# Editing an antibody against a PemK/MazF toxin

The target is a type II toxin-antitoxin system PemK/MazF family toxin from Bacteroidota.

Target sequence: MINQRDIVEVVFDQDFGGNHPAIVISNKLVQEIEGYFVCVMMTSRNHNDEFSFVITDDMVINPMNREHCEARCHLIQFVPTDAIIANNHNNQLKLNSFKDLIRKINDSTFSTEEL

Starting antibody Fv, with each chain numbered sequentially: VH: QVQLQQSGADLVRPGASVKLSCTASGFTLRGQHMHWVKQRPEQGLEWIGRIDVKFGKPKYAPKFQDKATLTADTSSNTAYLQLSSLTSEDTAVYYCGRGFFLKSWGQGTTLTVSS VL: DIVMTQSQKLMSTSVGDRVSITCKASQIIDFLLAWYQQKPGQSPKPLIYLASKRHTGVPDRFTGSGSGTDFTLTINNVQSDDLADYFCLQLYILPLTFGAGTKLELK

Predicted starting complex, target first:
Amino acid sequence: MINQRDIVEVVFDQDFGGNHPAIVISNKLVQEIEGYFVCVMMTSRNHNDEFSFVITDDMVINPMNREHCEARCHLIQFVPTDAIIANNHNNQLKLNSFKDLIRKINDSTFSTEEL
Amino acid sequence: QVQLQQSGADLVRPGASVKLSCTASGFTLRGQHMHWVKQRPEQGLEWIGRIDVKFGKPKYAPKFQDKATLTADTSSNTAYLQLSSLTSEDTAVYYCGRGFFLKSWGQGTTLTVSS
Amino acid sequence: DIVMTQSQKLMSTSVGDRVSITCKASQIIDFLLAWYQQKPGQSPKPLIYLASKRHTGVPDRFTGSGSGTDFTLTINNVQSDDLADYFCLQLYILPLTFGAGTKLELK
Repeated sequence: MINQRDIVEVVFDQDFGGNHPAIVISNKLVQEIEGYFVCVMMTSRNHNDEFSFVITDDMVINPMNREHCEARCHLIQFVPTDAIIANNHNNQLKLNSFKDLIRKINDSTFSTEEL
Repeated sequence: QVQLQQSGADLVRPGASVKLSCTASGFTLRGQHMHWVKQRPEQGLEWIGRIDVKFGKPKYAPKFQDKATLTADTSSNTAYLQLSSLTSEDTAVYYCGRGFFLKSWGQGTTLTVSS
Repeated sequence: DIVMTQSQKLMSTSVGDRVSITCKASQIIDFLLAWYQQKPGQSPKPLIYLASKRHTGVPDRFTGSGSGTDFTLTINNVQSDDLADYFCLQLYILPLTFGAGTKLELK
């Protein structure tokens, strides 16, 4: 079962291969109706830009033991639930940190442009 | 209980077309990937393609691009494989399979193409 | 296309033995490999996914290992019910491709 705020590993695209870590941002109603979820991609690369949401060990249930971890707030995907790799222990972003992530996504990506 | 029930054995003439069916019970096809696999004794198992049922978007192995057409009908919970311009090379057992990682298989449909 | 090679077409064994069936990918596929068992007249039965994870109901004597290009299905304490064909499948890049299979038979 996939829950909001879960950190998962997903197979995104088999045209050239690979899987990638992501944070589930959609609620369970999306999964129940669509069989898909919405997520934001994660990386170990430090971009230090407007889309970087840095994730520290105190923001997650289980320490990830990485030098750097961030969510790429503009890299949002709609992904089938059955494309999740099942061998991960569900790690999760803590609630207050998740609210901060959602705020960052809105501010960095969905702010209204001035013409 | 999750099951995939395939249509019965078929005997057809060269040059005809055939449409094989795979009906799901215990789950809905909506939000699923459905695969089709061909098996011949000398050629082994060959992946024909899959359809992302939510979007009605199939992907095919290059060998089957001009031979096979994958569709799905969510109202009847049934996936279809249409094979065109049949030849003796199309004589095989055809399996449907469920899920991104091909976790469930139908019982198979034997197709015989004979003049 | 990724070629999946099962170099052993036929393996002879005895009940109680330990058998290792190999599968080699023509390029790196990480751990996106599955194993299937097929008995005559039946559809393939899933055994292992993600190289090492057993499907529900698969006995503990079946284990999968490997990553990258070299993969192994190991059957410990072979039972007569385990005599079948075994196929690997790569799930890394389309088109999905199967190994040619390894038949396990009784000595």

Every structure here is computed, and every binding outcome is a prediction drawn from those structures rather than a measurement.

## Step 1: Heavy Q32→R

Heavy Q32, in CDR-H1, only grazes target D82. True or false: Q32→R would impair recognition of the target?

Result: True, predicted recognition is impaired. The starting design remains the parent, the best design so far and the base for the next edit.

The variant has no reliable modelled pose. Arginine beside an aspartate looks attractive, but nearby opposite charges do not guarantee a salt bridge.

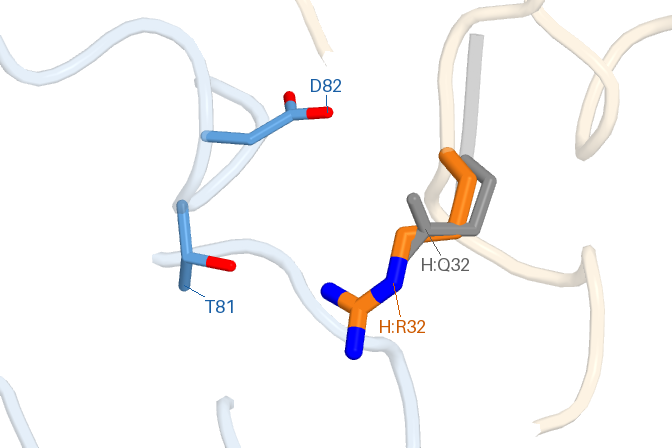
Heavy Q32→R, with the old side chain in gray, the new one in orange, and target T81 and D82 in blue. In every panel, a dashed line is a polar contact in that particular model; the text goes by what most predictions agree on, which may be fewer bonds.

## Step 2: Heavy H33→F

Heavy H33, in CDR-H1, rests against target P80. Does H33→F reduce binding?

Result: No, predicted binding holds, and the parent stays.

Phenylalanine keeps the P80 contact, suggesting that either flat ring can cover this proline.

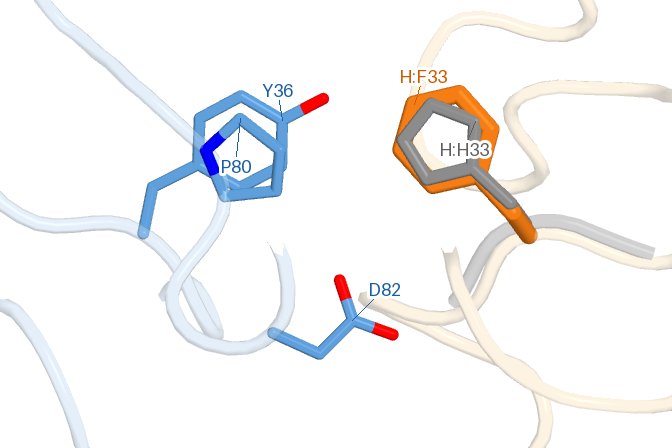
Heavy H33→F with target Y36, P80 and D82.

## Step 3: Light L91→F

Light L91, in CDR-L3, hydrogen-bonds to target Q14 through its backbone. How does L91→F change affinity?

Result: Predicted affinity is about the same, so the edit is not kept.

The bond survives, plausibly because it does not involve the light-chain side chain. Elsewhere, heavy R30 gains a hydrogen bond to the backbone of target I33, with no evident benefit.

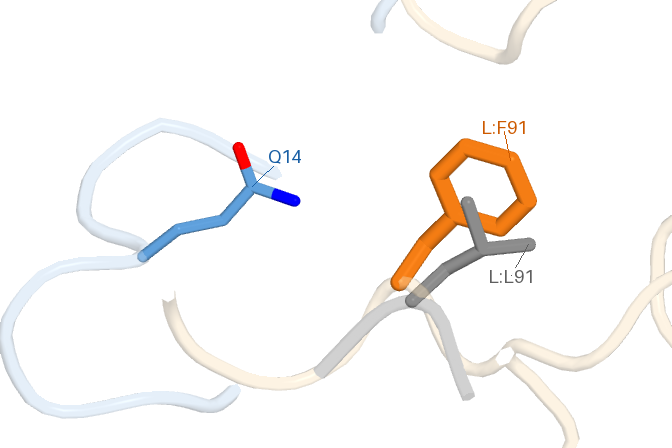
Light L91→F with target Q14.

## Step 4: Heavy F100→H

Heavy F100, in CDR-H3, nestles against target V11, Q14, D82 and A83, and its backbone hydrogen-bonds to D82. Is F100→H likely to harm binding?

Result: Yes, it is predicted to be harmful, and it is dropped.

The variant cannot be placed on the target with confidence. Histidine is smaller and more polar, so it may cover the nonpolar target V11 and A83 less well.

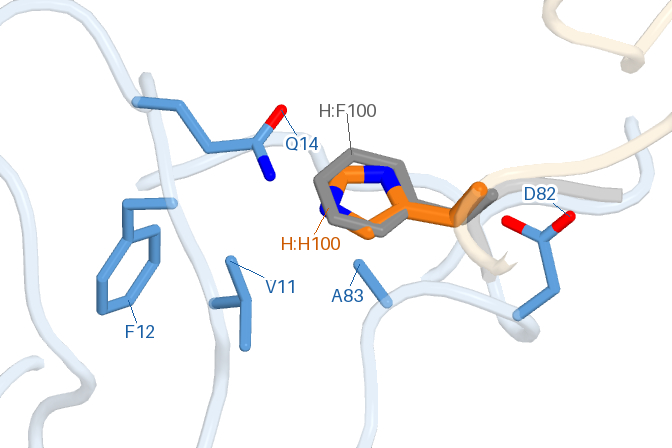
Heavy F100→H with target V11, F12, Q14, D82 and A83.

## Step 5: Light L50→P

Light L50, in CDR-L2, leans on target I85. In what direction, if any, would L50→P move binding?

Result: Upward, in the prediction. This variant becomes the parent.

Proline still meets target I85, and heavy F101 gains contact with target I84. The compact, rigid residue may let this target loop settle more closely against the antibody.

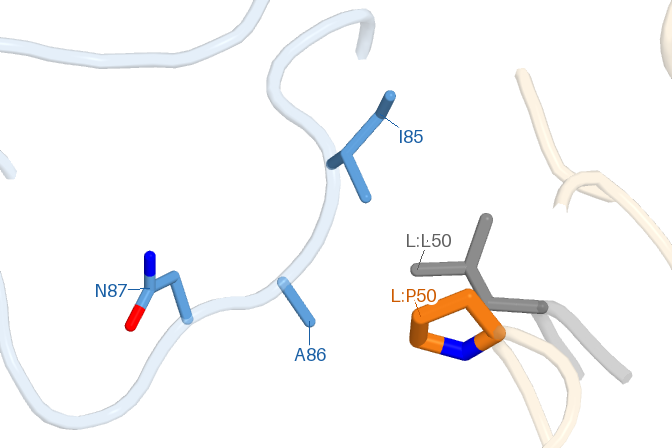
Light L50→P with target I85, A86 and N87.

## Step 6: Light L94→Y

Light L94, in CDR-L3, lies against target Q14, and their backbones share a hydrogen bond. What happens to predicted affinity with L94→Y?

Result: Predicted affinity falls, and leucine stays.

Tyrosine keeps those contacts and adds a hydrogen bond to target Q14, while heavy K103 gains a salt bridge to target D82. However, heavy R50 loses its hydrogen bond to Q14, and heavy H33 loses those it makes to D82 in the parent. The larger ring may disrupt more than it adds.

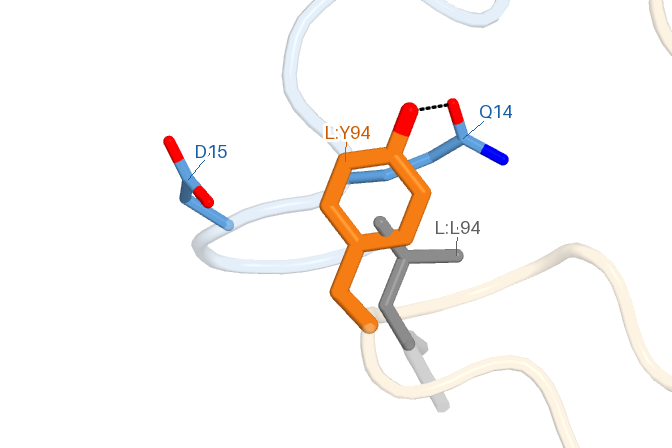
Light L94→Y with target Q14 and D15.

## Step 7: Heavy Q32→K

Heavy Q32 still makes only glancing contact with target D82. Is it true that Q32→K would impair recognition?

Result: Not true; predicted recognition stays steady. The parent is unchanged.

Lysine also just brushes target D82, forming no salt bridge. Positive charge alone therefore seems not to explain the arginine result, although the parent differs between these steps.

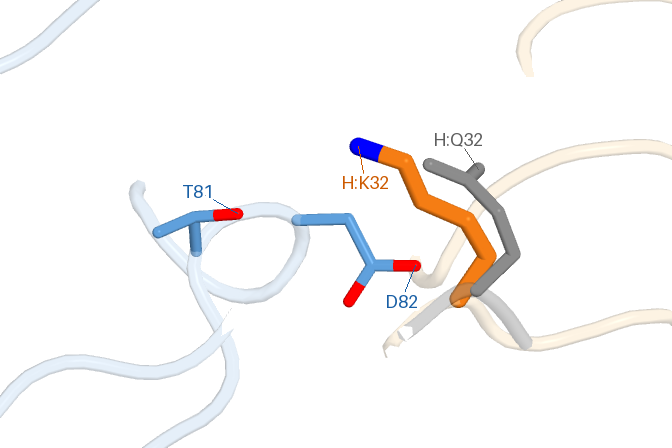
Heavy Q32→K with target T81 and D82.

## Step 8: Heavy F101→L

Heavy F101, in CDR-H3, covers a nonpolar patch of target V11, A83, I84 and I85. Does F101→L reduce binding?

Result: No, modelled binding holds, though the edit is not carried forward.

Leucine only skims target V11, D82, I84 and I85, and heavy H33 loses its hydrogen bonds to D82. Gains elsewhere may compensate: heavy F100 reaches target P80, light L32 meets target G18, and light Y92 forms a backbone-to-backbone hydrogen bond with that glycine.

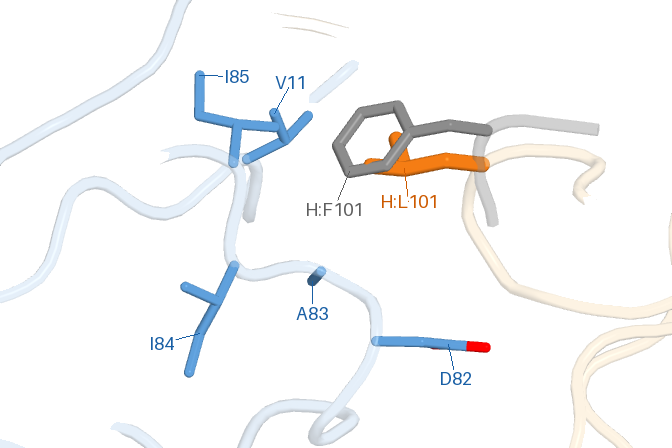
Heavy F101→L with target V11, D82, A83, I84 and I85.

## Step 9: Light Y92→G

Light Y92, in CDR-L3, lies across target G17 and G18. How does Y92→G change affinity?

Result: It sharply lowers predicted affinity and is discarded.

No dependable pose emerges. The target's glycines expose backbone that a flat ring can cover, and the edit probably forfeits that packing. It may also make CDR-L3 floppier.

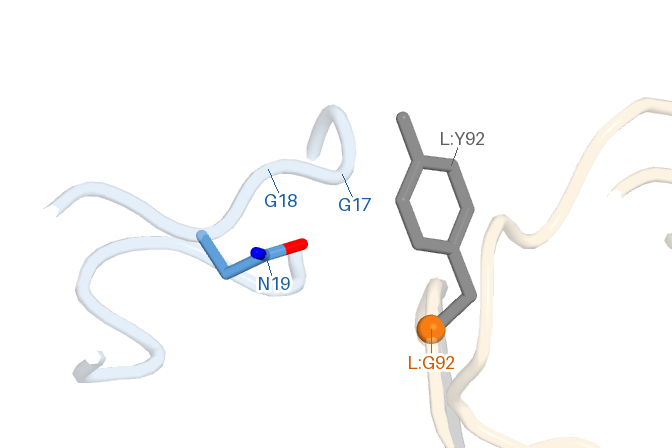
Light Y92→G laid onto the parent's pose, with target G17, G18 and N19.

## Step 10: Light Y92→F

Light Y92→F removes only the hydroxyl from the ring over target G17 and G18. Is that likely to harm binding?

Result: No, it is predicted to be neutral. The parent keeps tyrosine.

Phenylalanine covers the same glycines. Together with step 9, this suggests that the ring matters and the hydroxyl is dispensable.

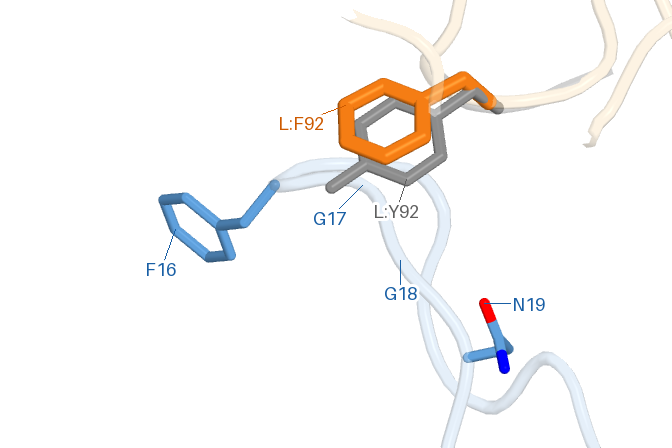
Light Y92→F with target F16, G17, G18 and N19.

## Step 11: Light I93→F

Light I93, in CDR-L3, sits against target F16 and G17. True or false: I93→F would impair recognition?

Result: True, predicted recognition is severely impaired. Isoleucine stays.

The pose is too uncertain to read contacts from. A long, rigid ring may not fit where the branched isoleucine does, even with an aromatic neighbor on the target.

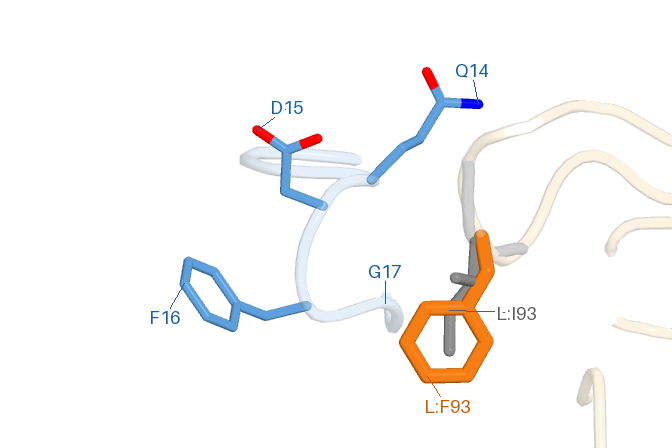
Light I93→F with target Q14, D15, F16 and G17.

## Step 12: Heavy H33→M

In the current parent, heavy H33 touches target P80 and hydrogen-bonds to target D82 through its backbone and side chain. Does H33→M reduce binding?

Result: Yes, it reduces predicted binding and is set aside.

Methionine scarcely reaches target P80, the D82 bonds vanish, and heavy F101 loses its packing against target V11, A83 and I84. Heavy K103 does gain a salt bridge to D82. Since phenylalanine is tolerated in step 2, the missing ring is a likelier cause than the missing hydrogen bonds.

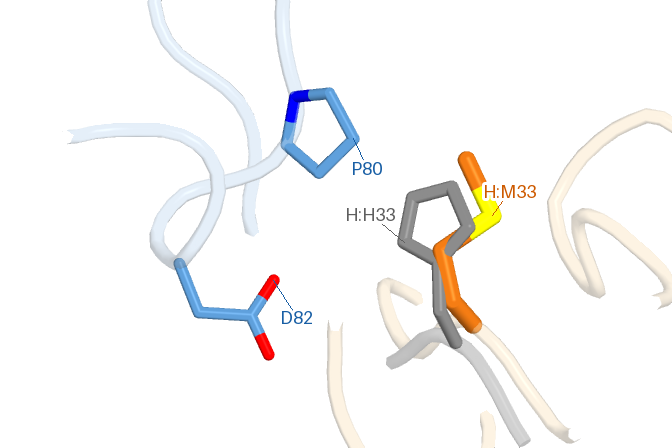
Heavy H33→M with target P80 and D82.

## Step 13: Heavy F101→Y

Heavy F101→Y adds a hydroxyl to the ring facing target V11, A83, I84 and I85. How does it change affinity?

Result: It lowers predicted affinity, so phenylalanine stays.

The complex has no trustworthy pose. Leucine is tolerated here, so the patch may accept a smaller nonpolar group more readily than a protruding hydroxyl that is costly to bury.

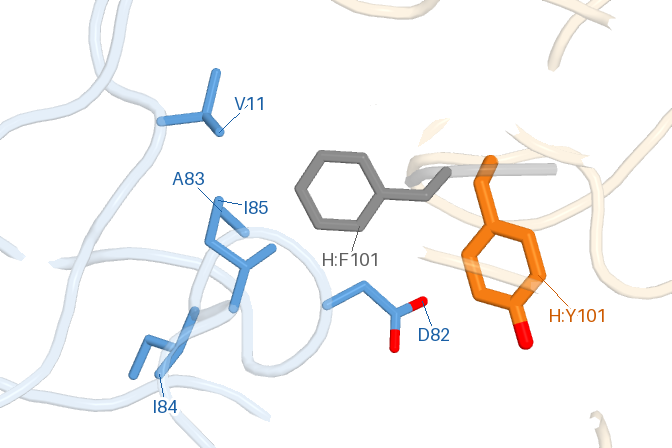
Heavy F101→Y with target V11, D82, A83, I84 and I85.

## Step 14: Heavy K59→L

Heavy K59, in CDR-H2, forms a salt bridge with target D15. Is K59→L likely to harm binding?

Result: Yes, the predicted harm is large, and lysine is retained.

The antibody's placement becomes uncertain. Leucine cannot pair with a carboxylate, so the salt bridge is probably an important anchor.

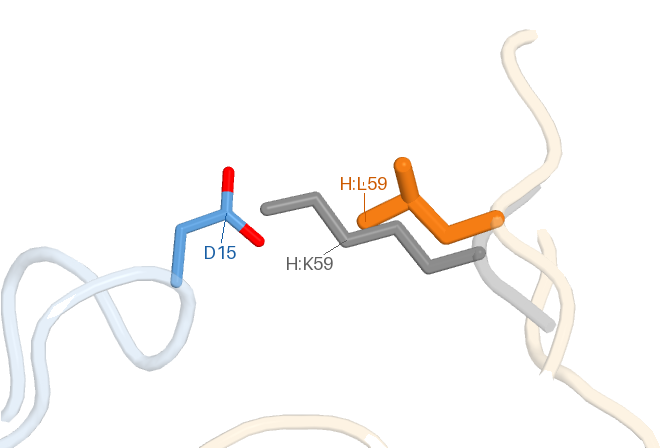
Heavy K59→L with target D15.

## Step 15: Heavy Q32→F

Heavy Q32 sits at the very edge of contact with target D82. Which way, if any, would Q32→F move binding?

Result: Neither way; predicted binding stays put, as does the parent.

The ring makes similarly faint contact. Light L32 gains packing against target G18, while heavy H33 loses its hydrogen bonds to target D82. Heavy position 32 appears to contribute little, and the contacts leave arginine's penalty unexplained.

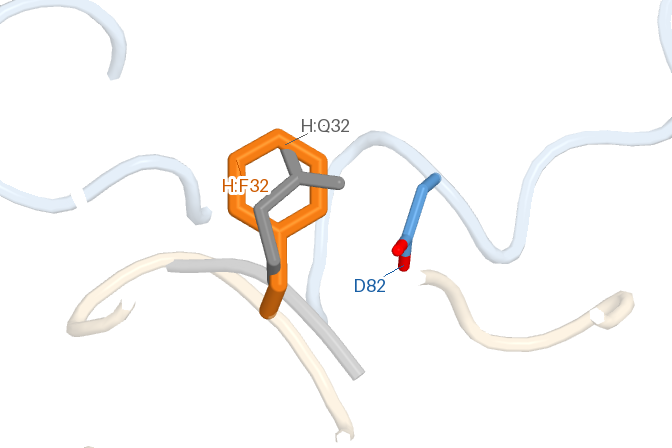
Heavy Q32→F with target D82.

## Step 16: Heavy G31→K

Heavy G31, in CDR-H1, lightly brushes target E34, G35, Y36 and D82. What happens to predicted affinity with G31→K?

Result: Predicted affinity rises. The edit joins light L50→P in the new parent.

Lysine hydrogen-bonds to the backbone of target E32 and lies along target E34 and G35. A long, positive side chain plausibly suits this acidic helix end. That seems to outweigh the loss of heavy H33's hydrogen bonds to target D82 and of heavy F101's contact with target I84.

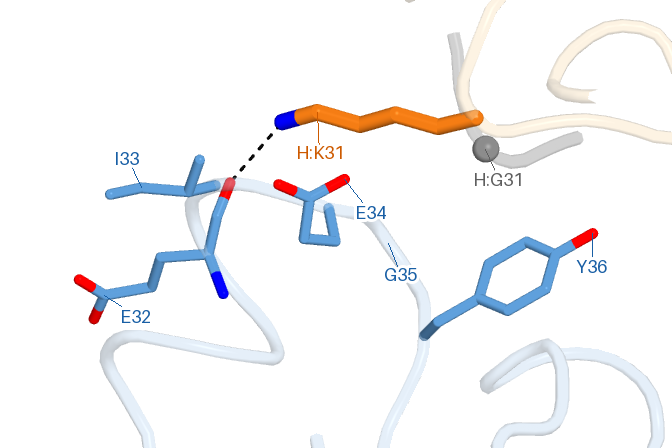
Heavy G31→K with target E32, I33, E34, G35 and Y36.

## Step 17: Heavy D52→E

Heavy D52, in CDR-H2, hydrogen-bonds to target Y36. Is it true that D52→E would impair recognition?

Result: Not true; predicted recognition improves, and the edit is kept.

Glutamate preserves the hydrogen bond and also presses against target Y36, while heavy K54 regains a contact with target F78 seen in the starting design. The extra methylene probably allows closer packing with the same charge.

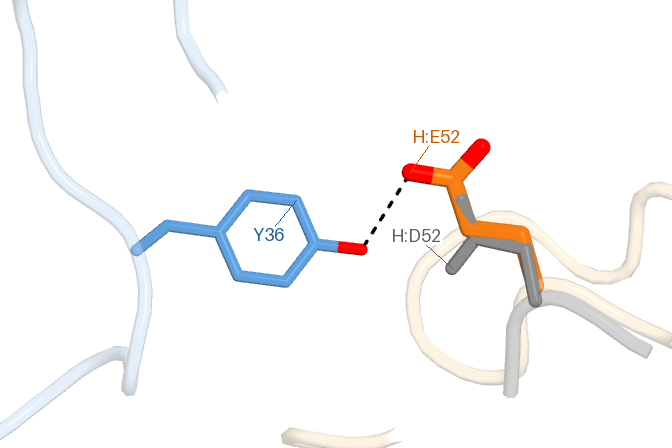
Heavy D52→E with target Y36.

## What this target wants from a binder

The best design combines light L50→P, heavy G31→K and heavy D52→E, and its predicted binding is far better than the starting design's.

Final sequence: VH: QVQLQQSGADLVRPGASVKLSCTASGFTLRKQHMHWVKQRPEQGLEWIGRIEVKFGKPKYAPKFQDKATLTADTSSNTAYLQLSSLTSEDTAVYYCGRGFFLKSWGQGTTLTVSS VL: DIVMTQSQKLMSTSVGDRVSITCKASQIIDFLLAWYQQKPGQSPKPLIYPASKRHTGVPDRFTGSGSGTDFTLTINNVQSDDLADYFCLQLYILPLTFGAGTKLELK

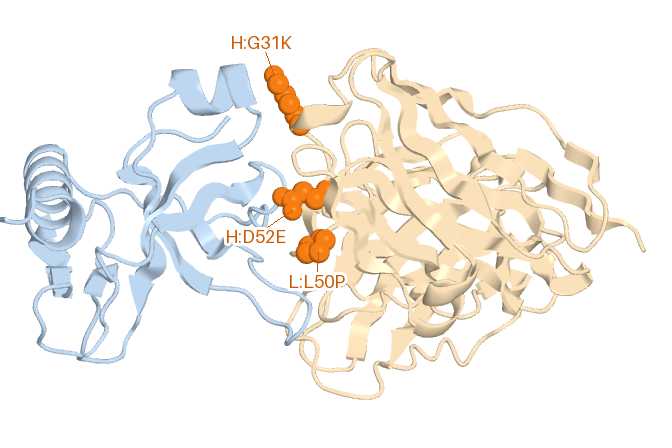
The final complex, with the target in pale blue, the binder in pale orange, and side chains that differ from the start as orange spheres.

Along the target loop from Q14 to G18, the predictions favor lysine at heavy 59 to pair with target D15, and an aromatic ring at light 92 over the glycines. They prefer the branched light I93 and L94 to the aromatic replacements tried. Heavy R50 and the backbones of light L91 and L94 hold target Q14 through hydrogen bonds.

Around target V11 and P80 to I85, they favor phenylalanine at heavy 100, nonpolar phenylalanine or leucine at heavy 101, a flat ring at heavy 33 and proline at light 50. Near target E32 to Y36, they reward reach, with lysine at heavy 31 and glutamate at heavy 52. Heavy R30 and K54 form salt bridges with target E34 in the final model, though neither is tested by an edit.

The predictions argue against making the CDR-H3 rings more polar, removing the ring at light 92 or heavy 33, or giving up the charge at heavy 59. Heavy 32 offers no predicted gain from the residues tried, and arginine there is best avoided.